A methionine set among tyrosines, arginines and aliphatic side chains marks the mostly helical site on the target, an HTH arsR-type domain-containing protein from Alphaproteobacteria.

Target sequence: MKLEQAAKQLEALGNPTRLKLYRILVRAGEAGKPVGTLQENLGIAASTLSHHLHRLILTGLVSQERQATTLICRANYPIMRDLVGFLADECCADAASNPAAGEAAA

Starting minibinder, 63 residues: MSKREREIELFLAILDQLYYAMEYNKQKEAGEEVDEETEKKYKKARKAGKKALKEYKKFLKEQ

This is the structural model for those sequences.
């Protein structure tokens, strides 16, 4: 995985709502979650949820599929696995280092 | 635990650490005293993230 791709994915996850959203989808597994269920779980407006989902979709972390009248959202496990591997390699190869989370929040 | 499950647990721990590090640093840089609940959650998430990474590395090494 390239550094630029990983940075864009981490930037998309550097938001409390998108973190909660992604945790729900990761825990849902391959079944995913309907958009309506995500909206109920997060307690946010539909337009706000659509905006957050779009941000995650652009990075490849989330995919959507229409099943009849339902829009199903899923975490992209191969991409998540690649991001986990990238982060683990950075920690293993160069000794433990803290994520630059404070700098991202500035 | 399977490799997939370990990857998921590590990723979720990293996300928690990222979230609480952002809140901790925001209060710190504002020159404010970090409130007790934020500091507690940050320290807990940081410890869990370190543990998750250590366990994941150990699992990979022993395959």
């Amino acid at each position: 995985m390239k550094l630029e791709q990983a940075a864009k994915q981490l930037e998309a996850l550097g938001n409390p709502t998108r973190l909660k959203l992604y945790r729900i989808l990761v825990r849902a597994g391959e079944a995913g979650k309907p958009v309506g269920t995500l909206q109920e779980n997060l307690g946010i407006a539909a337009s706000t949820l659509s905006h957050h989902l779009h941000r995650l979709i652009l990075t490849g972390l989330v995919s959507q599929e229409r099943q009849a009248t339902t829009l199903i959202c899923r975490a992209n496990y191969p991409i998540m696995r690649d991001l986990v591997g990238f982060l683990a390699d950075e920690c293993c190869a160069d000794a433990a280092s803290n994520p630059a989370a404070g700098e991202a929040a500035a | 635990m399977s490799k997939r499950e370990r990857e998921i647990e590590l990723f979720l721990a990293i996300l928690d650490q990222l979230y609480y590090a952002m809140e901790y640093n925001k209060q710190k840089e504002a020159g404010e005293e970090v409130d007790e609940e934020t500091e507690k959650k940050y320290k807990k998430a940081r410890k869990a993230g370190k543990k998750a990474l250590k366990e994941y590395k150990k699992f990979l090494k022993e395959q």

All structures and binding effects here are computed, not measured. Each design is made from, and compared with, the best sequence so far, called the parent sequence. Residues belong to the binder unless assigned to the target.

## Design 1: positions 4, 11, 21 and 22

Editing arginine 4 to glutamine, phenylalanine 11 to leucine, alanine 21 to lysine and methionine 22 to tyrosine, all in helix 1, gives a design that ranks worse. Neither it nor the starting binder can be placed reliably on the target, so contacts offer no explanation. The start remains the parent sequence.

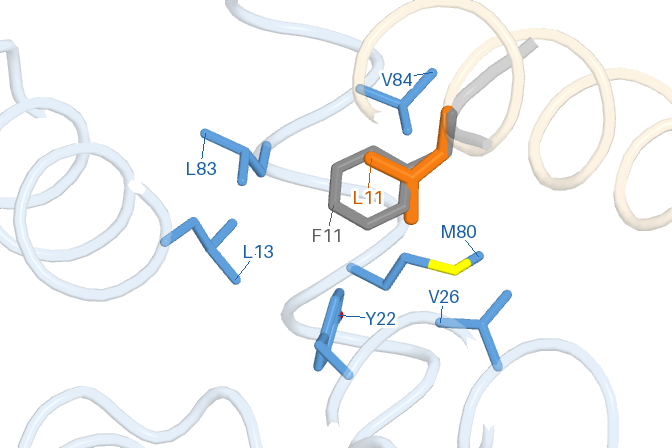
Phenylalanine 11 to leucine, with the old side chain in gray, the new one in orange and target residues, including Val26, Met80 and Val84, in blue. Throughout, dashed lines are the polar contacts of just the one model drawn; only those that persist from model to model count as bonds in the text.

## Design 2: positions 17 and 18

With glutamine 17 to phenylalanine and leucine 18 to methionine, computed binding goes up. Met18, in helix 1, rests against target Leu13, a reasonable partner for a flexible nonpolar chain, while Phe17 finds no lasting contact. That hints at the methionine, but neither edit is tested alone. Both enter the parent sequence.

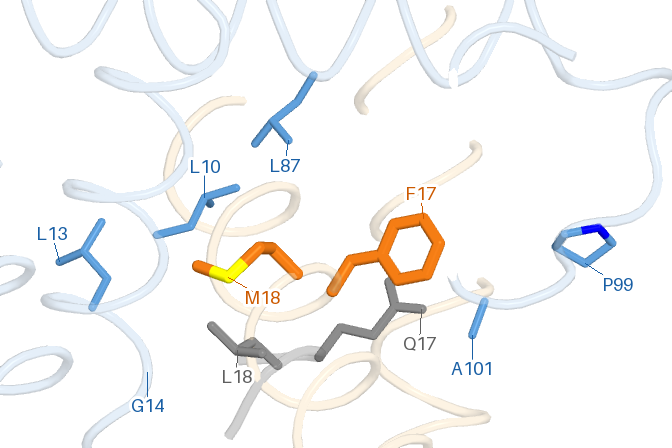
Leucine 18 to methionine and glutamine 17 to phenylalanine, with target Leu10, Leu13 and Leu87.

## Design 3: positions 11 and 57

Phenylalanine 11 to arginine and lysine 57 to phenylalanine make the design far less likely to bind, by the model. In the parent sequence, Phe11 lies against target Met80 and Val84, and Lys57 in helix 2 meets target Cys92. The variant has no dependable placement and is dropped. A charge on that hydrophobic patch is one plausible cause.

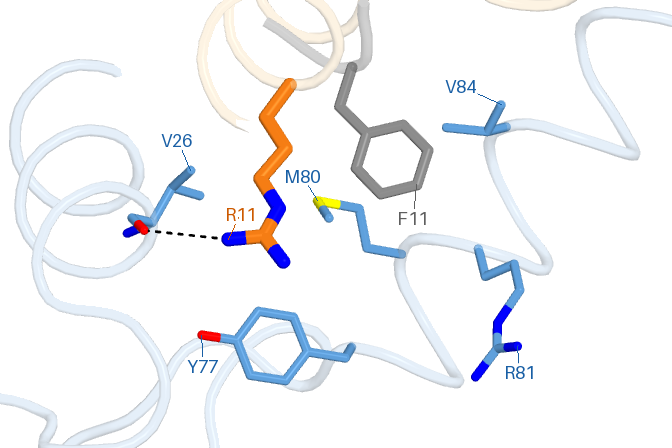
Phenylalanine 11 to arginine, with target Tyr77, Met80 and Val84.

## Design 4: positions 19 and 56

For tyrosine 19 to histidine with tyrosine 56 to tryptophan, the predicted effect is negative. Tyr19 covers target Pro16 and Leu19, whereas the smaller histidine only grazes target Gly14. In helix 2, position 56 trades target Ala88 for target Arg81 and Val84. Lost packing at 19 may outweigh anything the tryptophan adds. Neither edit is kept.

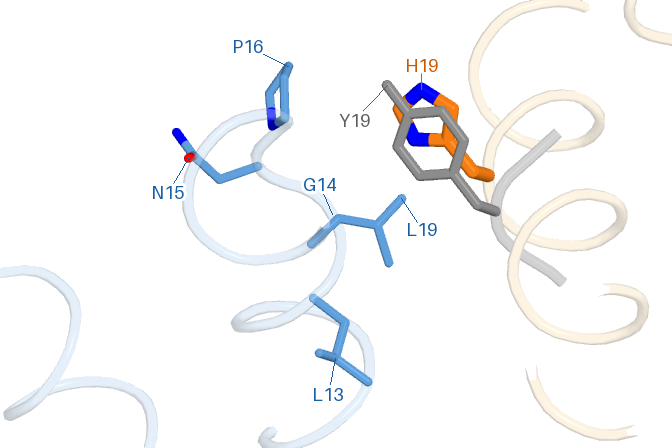
Tyrosine 19 to histidine, with target Gly14, Pro16 and Leu19.

## Design 5: positions 15 and 19

Leucine 15 to tyrosine plus tyrosine 19 to asparagine ranks far worse and is discarded. Before the edits, Leu15 contacts target Leu13 and Tyr22, and Tyr19 contacts target Pro16 and Leu19. Afterward the binder's position is uncertain. A ring at 15 may be too bulky, and asparagine offers little nonpolar surface at 19.

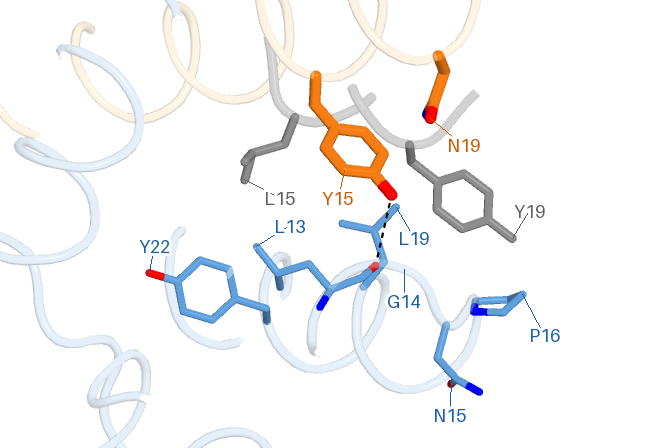
Leucine 15 to tyrosine and tyrosine 19 to asparagine, with target Leu13, Pro16, Leu19 and Tyr22.

## Design 6: positions 4, 12, 53 and 56

Arginine 4 to glutamine, leucine 12 to alanine, leucine 53 to phenylalanine and tyrosine 56 to phenylalanine together rank better. Gln4 hydrogen-bonds to target Glu30, which the arginine only brushed. Ala12 skims target Arg23, Val26 and Arg27, where leucine packed. Position 53 moves from target Ala88 and Cys91 to target Val84, Leu87 and Ala88, and position 56 from target Ala88 to target Arg81, Val84 and Gly85.

The whole binder shifts: Ile8 and Phe11 gain target Tyr77, Leu15 gains target Val26, and Ile14 leaves target Leu87. Perhaps the small alanine lets helix 1 resettle while the new rings cover nonpolar surface, but the contributions cannot be separated. All four edits carry forward.

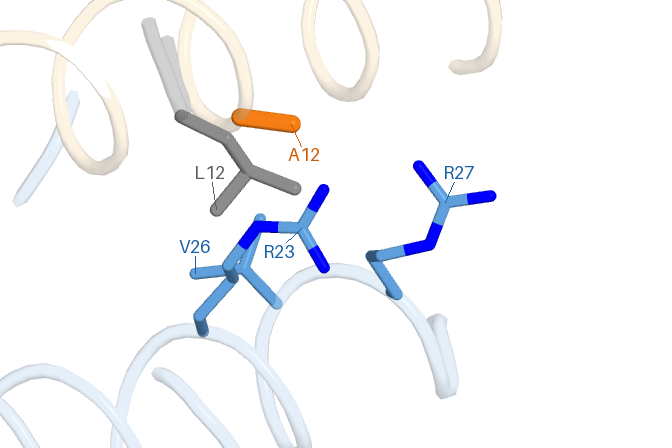
Leucine 12 to alanine, with target Arg23, Val26 and Arg27.

## Design 7: position 4

Computed binding goes down with glutamine 4 to asparagine alone. Gln4 both hydrogen-bonds to target Glu30 and packs against it. Asparagine carries the same amide on a chain one carbon shorter and hardly reaches that residue, suggesting that length matters here. Glutamine stays.

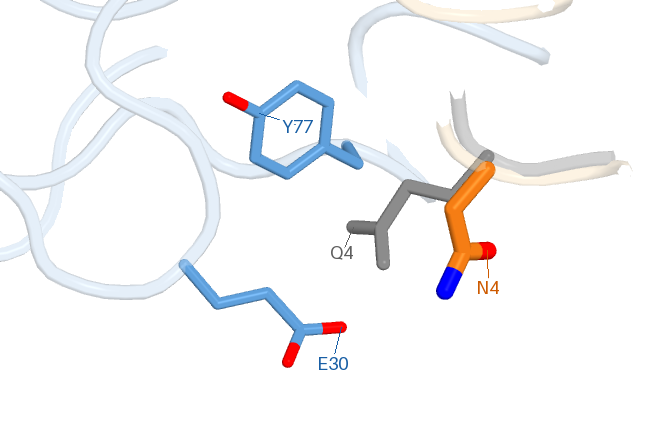
Glutamine 4 to asparagine, with target Glu30 and Tyr77.

## Design 8: positions 11 and 29

Phenylalanine 11 to lysine with glutamate 29 to lysine has a strongly negative predicted effect. Phe11 by now sits among target Val26, Tyr77, Met80, Arg81 and Val84, while Glu29 touches target Ala105. No trustworthy complex emerges for the variant, which is set aside. As in design 3, a positive charge probably suits the largely nonpolar pocket poorly.

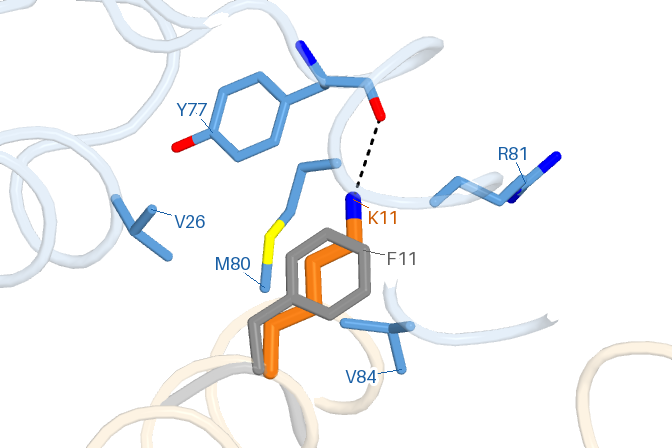
Phenylalanine 11 to lysine, with target Val26, Tyr77, Met80 and Arg81.

## Design 9: positions 15 and 16

After leucine 15 to valine and aspartate 16 to tryptophan, computed binding goes down sharply. The parent sequence, which stands, has Leu15 against target Tyr22, Arg23, Val26 and Met80, and a salt bridge from Asp16 to target Arg23. The variant cannot be positioned with confidence. Valine's shorter reach and the loss of the charge pair could both contribute.

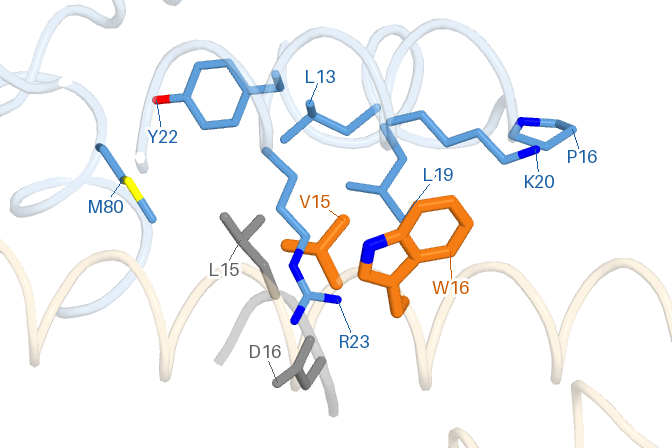
Leucine 15 to valine and aspartate 16 to tryptophan, with target Tyr22, Arg23 and Met80.

## Design 10: positions 25 and 56

The design carrying asparagine 25 to leucine and phenylalanine 56 to arginine ranks far worse. Its placement is unresolved, and it is not kept. Asn25 has no regular partner, but Phe56 lies across target Arg81, Val84 and Gly85. Position 56 is thus the likelier cause, since arginine would bring like charges together.

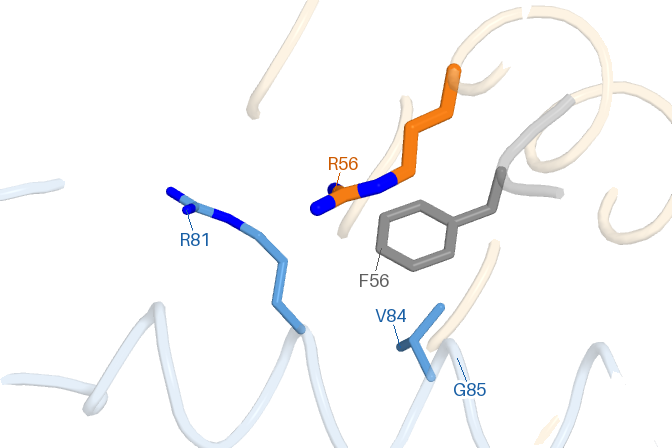
Phenylalanine 56 to arginine, with target Arg81, Val84 and Gly85.

## Design 11: positions 7, 19, 46 and 56

Glutamate 7 to aspartate, tyrosine 19 to aspartate, arginine 46 to valine and phenylalanine 56 to leucine leave the design much less likely to bind, by the model. The edits shorten the acid that pairs with target Arg81, remove the ring over target Pro16, Leu19 and Lys20, and shrink the residue over target Val84. Arg46 has no consistent contact. Without a reliable new pose the loss cannot be apportioned, and all four are dropped.

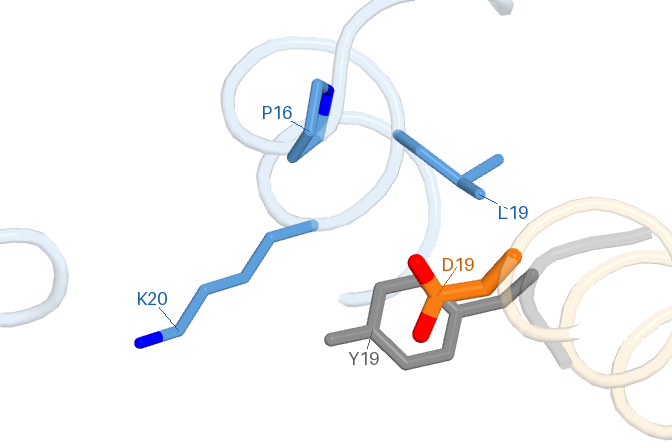
Tyrosine 19 to aspartate, with target Pro16, Leu19 and Lys20.

## Design 12: position 11

The predicted effect of phenylalanine 11 to tyrosine is positive. Both rings contact target Val26, Tyr77, Met80, Arg81 and Val84, so the contacts do not explain the gain. The hydroxyl may suit the pocket's polar rim, although no hydrogen bond appears. Tyr11 joins the parent sequence.

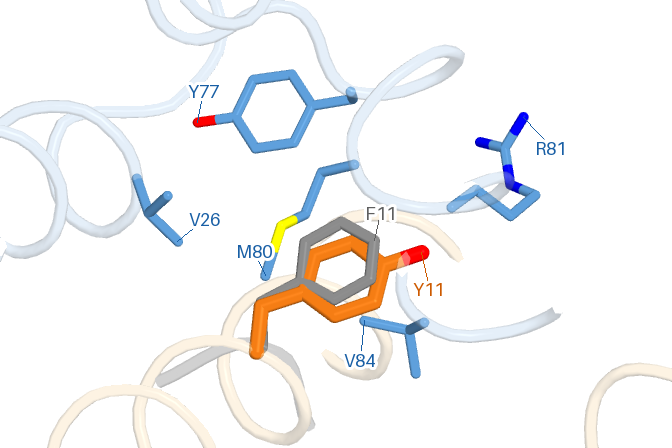
Phenylalanine 11 to tyrosine, with target Tyr77, Met80 and Arg81.

## Design 13: positions 9 and 57

Glutamate 9 to tyrosine and lysine 57 to tyrosine send computed binding steeply down. Glu9 lightly touches target Arg27 and Lys57 leans on target Ala88, while the variant lacks a credible pose. Losing an acid near the arginine, or crowding the alanine, might matter, but such modest contacts hardly account for the drop. Neither edit is retained.

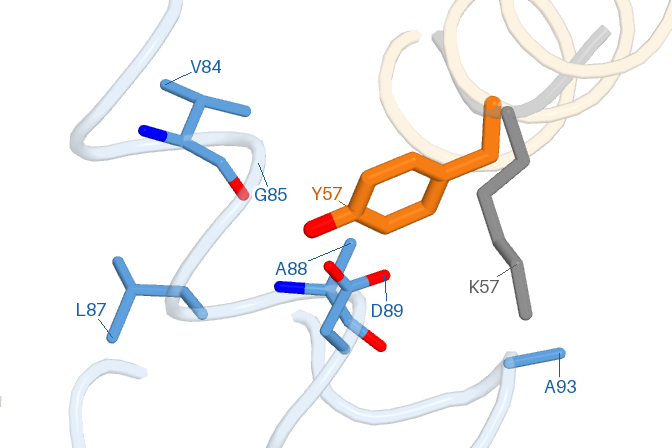
Lysine 57 to tyrosine, laid onto the parent sequence's pose, with target Ala88 and Asp89.

## Design 14: positions 11 and 16

Combining tyrosine 11 to leucine with aspartate 16 to tyrosine ranks far worse. The edits take away the ring in the pocket around target Met80 and the acid bridging to target Arg23, and the model no longer settles on an arrangement. Either loss could be responsible. The parent sequence is unchanged.

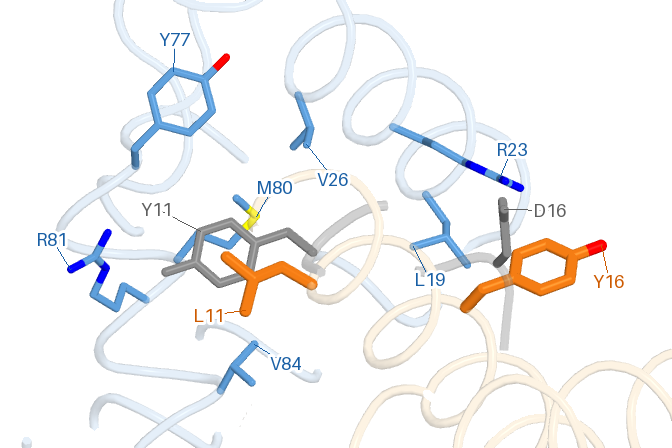
Tyrosine 11 to leucine and aspartate 16 to tyrosine, with target Arg23, Tyr77 and Met80.

## Design 15: positions 58 and 60

With lysine 58 to glutamate and leucine 60 to methionine, the design is more likely to bind, by the model. Near the end of helix 2, Met60 reaches target Arg81, where leucine had no stable contact. Position 58 has no steady partner either way. Methionine's longer chain may extend the interface, though the charge reversal could also help. Both edits are adopted.

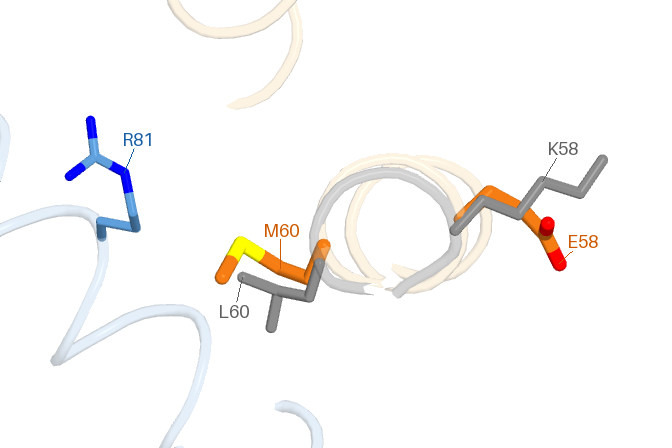
Leucine 60 to methionine and lysine 58 to glutamate, with target Arg81.

## Design 16: positions 33 and 50

Glutamate 33 to lysine and lysine 50 to leucine leave computed binding about the same. Neither position 33, in the loop, nor position 50, in helix 2, engages the target before or after. A hydrogen bond from Tyr19 to target Lys20 disappears at little apparent cost. The edits are not carried forward.

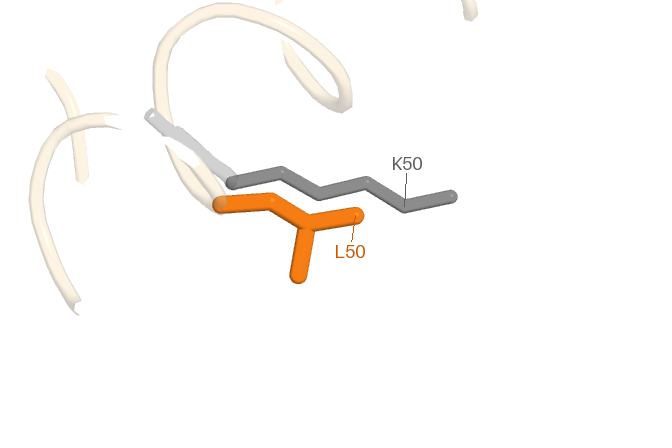
Lysine 50 to leucine, with no target residue near enough to show.

## Design 17: positions 22 and 57

For methionine 22 to tyrosine with lysine 57 to phenylalanine, the predicted effect is large and negative. Met22 spans target Gly14, Asn15, Pro16 and Leu19, but tyrosine keeps only the proline. Phe57 gives up lysine's faint contact with target Ala88. Elsewhere, Ile8 loses target Arg27, Leu15 loses target Met80, and Tyr19 loses its hydrogen bond to target Lys20. Rigid rings may fit less well than flexible chains here, and both are rejected.

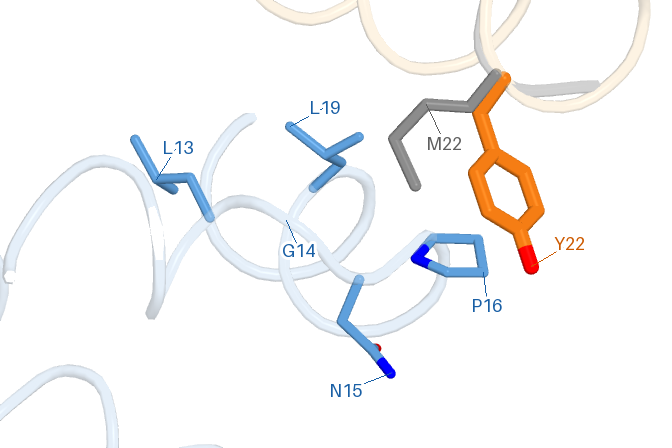
Methionine 22 to tyrosine, with target Gly14, Asn15, Pro16 and Leu19.

## Design 18: positions 4, 15, 18 and 53

Glutamine 4 to serine, leucine 15 to methionine, methionine 18 to glycine and phenylalanine 53 to asparagine rank far worse as a set. In the parent sequence, Gln4 now just grazes target Glu30, Leu15 nestles by target Tyr22 and Val26, Met18 meets target Leu19, and Phe53 covers target Val84, Leu87 and Ala88. The variant has no convincing pose and is dropped. Glycine and asparagine remove nonpolar surface and may also weaken the helices.

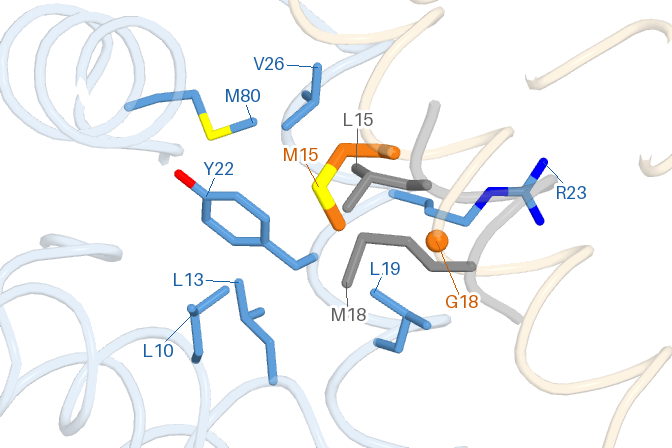
Leucine 15 to methionine and methionine 18 to glycine, with target Leu19, Tyr22 and Met80.

## Design 19: positions 22 and 50

Methionine 22 to threonine with lysine 50 to leucine brings computed binding down. Threonine loses target Gly14 and Asn15 and only skims target Pro16 and Leu19. The binder shifts, and Tyr19 no longer hydrogen-bonds to target Lys20. Position 50 again has no lasting contact, and its edit appeared in the neutral design 16, so the shorter chain at 22 is the probable cause. Neither edit is kept.

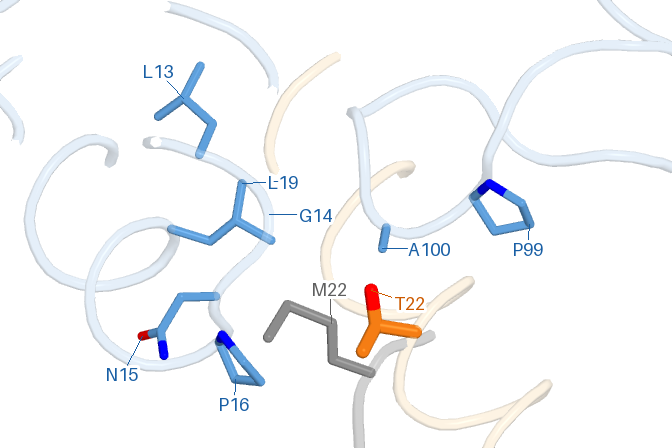
Methionine 22 to threonine, with target Gly14, Pro16 and Leu19.

## The resulting binder

Design 15 is the best overall, combining its own edits with those of designs 2, 6 and 12. It ranks far better than the start, and its interface is predicted with confidence.

Final sequence: MSKQEREIELYAAILDFMYYAMEYNKQKEAGEEVDEETEKKYKKARKAGKKAFKEFKEFMKEQ

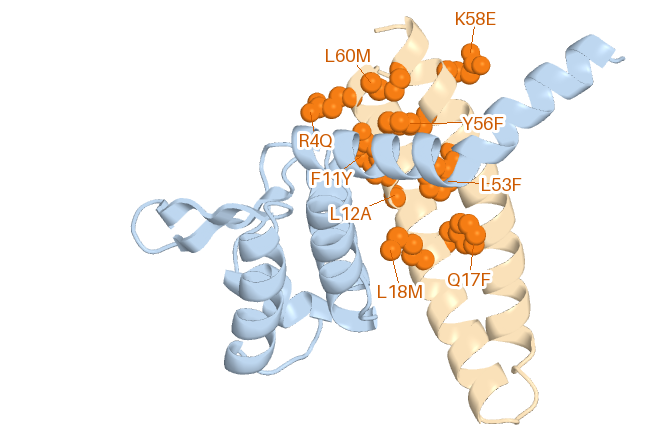
The whole final complex, with the target in pale blue, the binder in pale orange and side chains that differ from the start as orange spheres.

## What the target wants

The predictions favor a nonpolar stripe along helix 1. Its center is an aromatic ring at 11 in the pocket around target Met80, with tyrosine preferred to phenylalanine in a direct comparison. Ile8, Ala12, Ile14 and Leu15 surround it. Farther along, Met18, the Tyr19 ring and the flexible Met22 cover the patch around target Pro16 and Leu19. On helix 2, the favored design lays Phe53 and Phe56 around target Val84, and Met60 against target Arg81.

At the edges, it pairs acids with target arginines: Glu7 with target Arg81, Glu9 with target Arg27 and Asp16 with target Arg23. Glutamine is favored over asparagine at 4, near target Glu30.

The predictions disfavor positive charge at 11 or 56, leucine at 11, smaller polar residues at 19, 22 or 53, replacement of Leu15, and aromatic rings at 16, 22 or 57. These cautions come from designs with several edits, so each is an inference.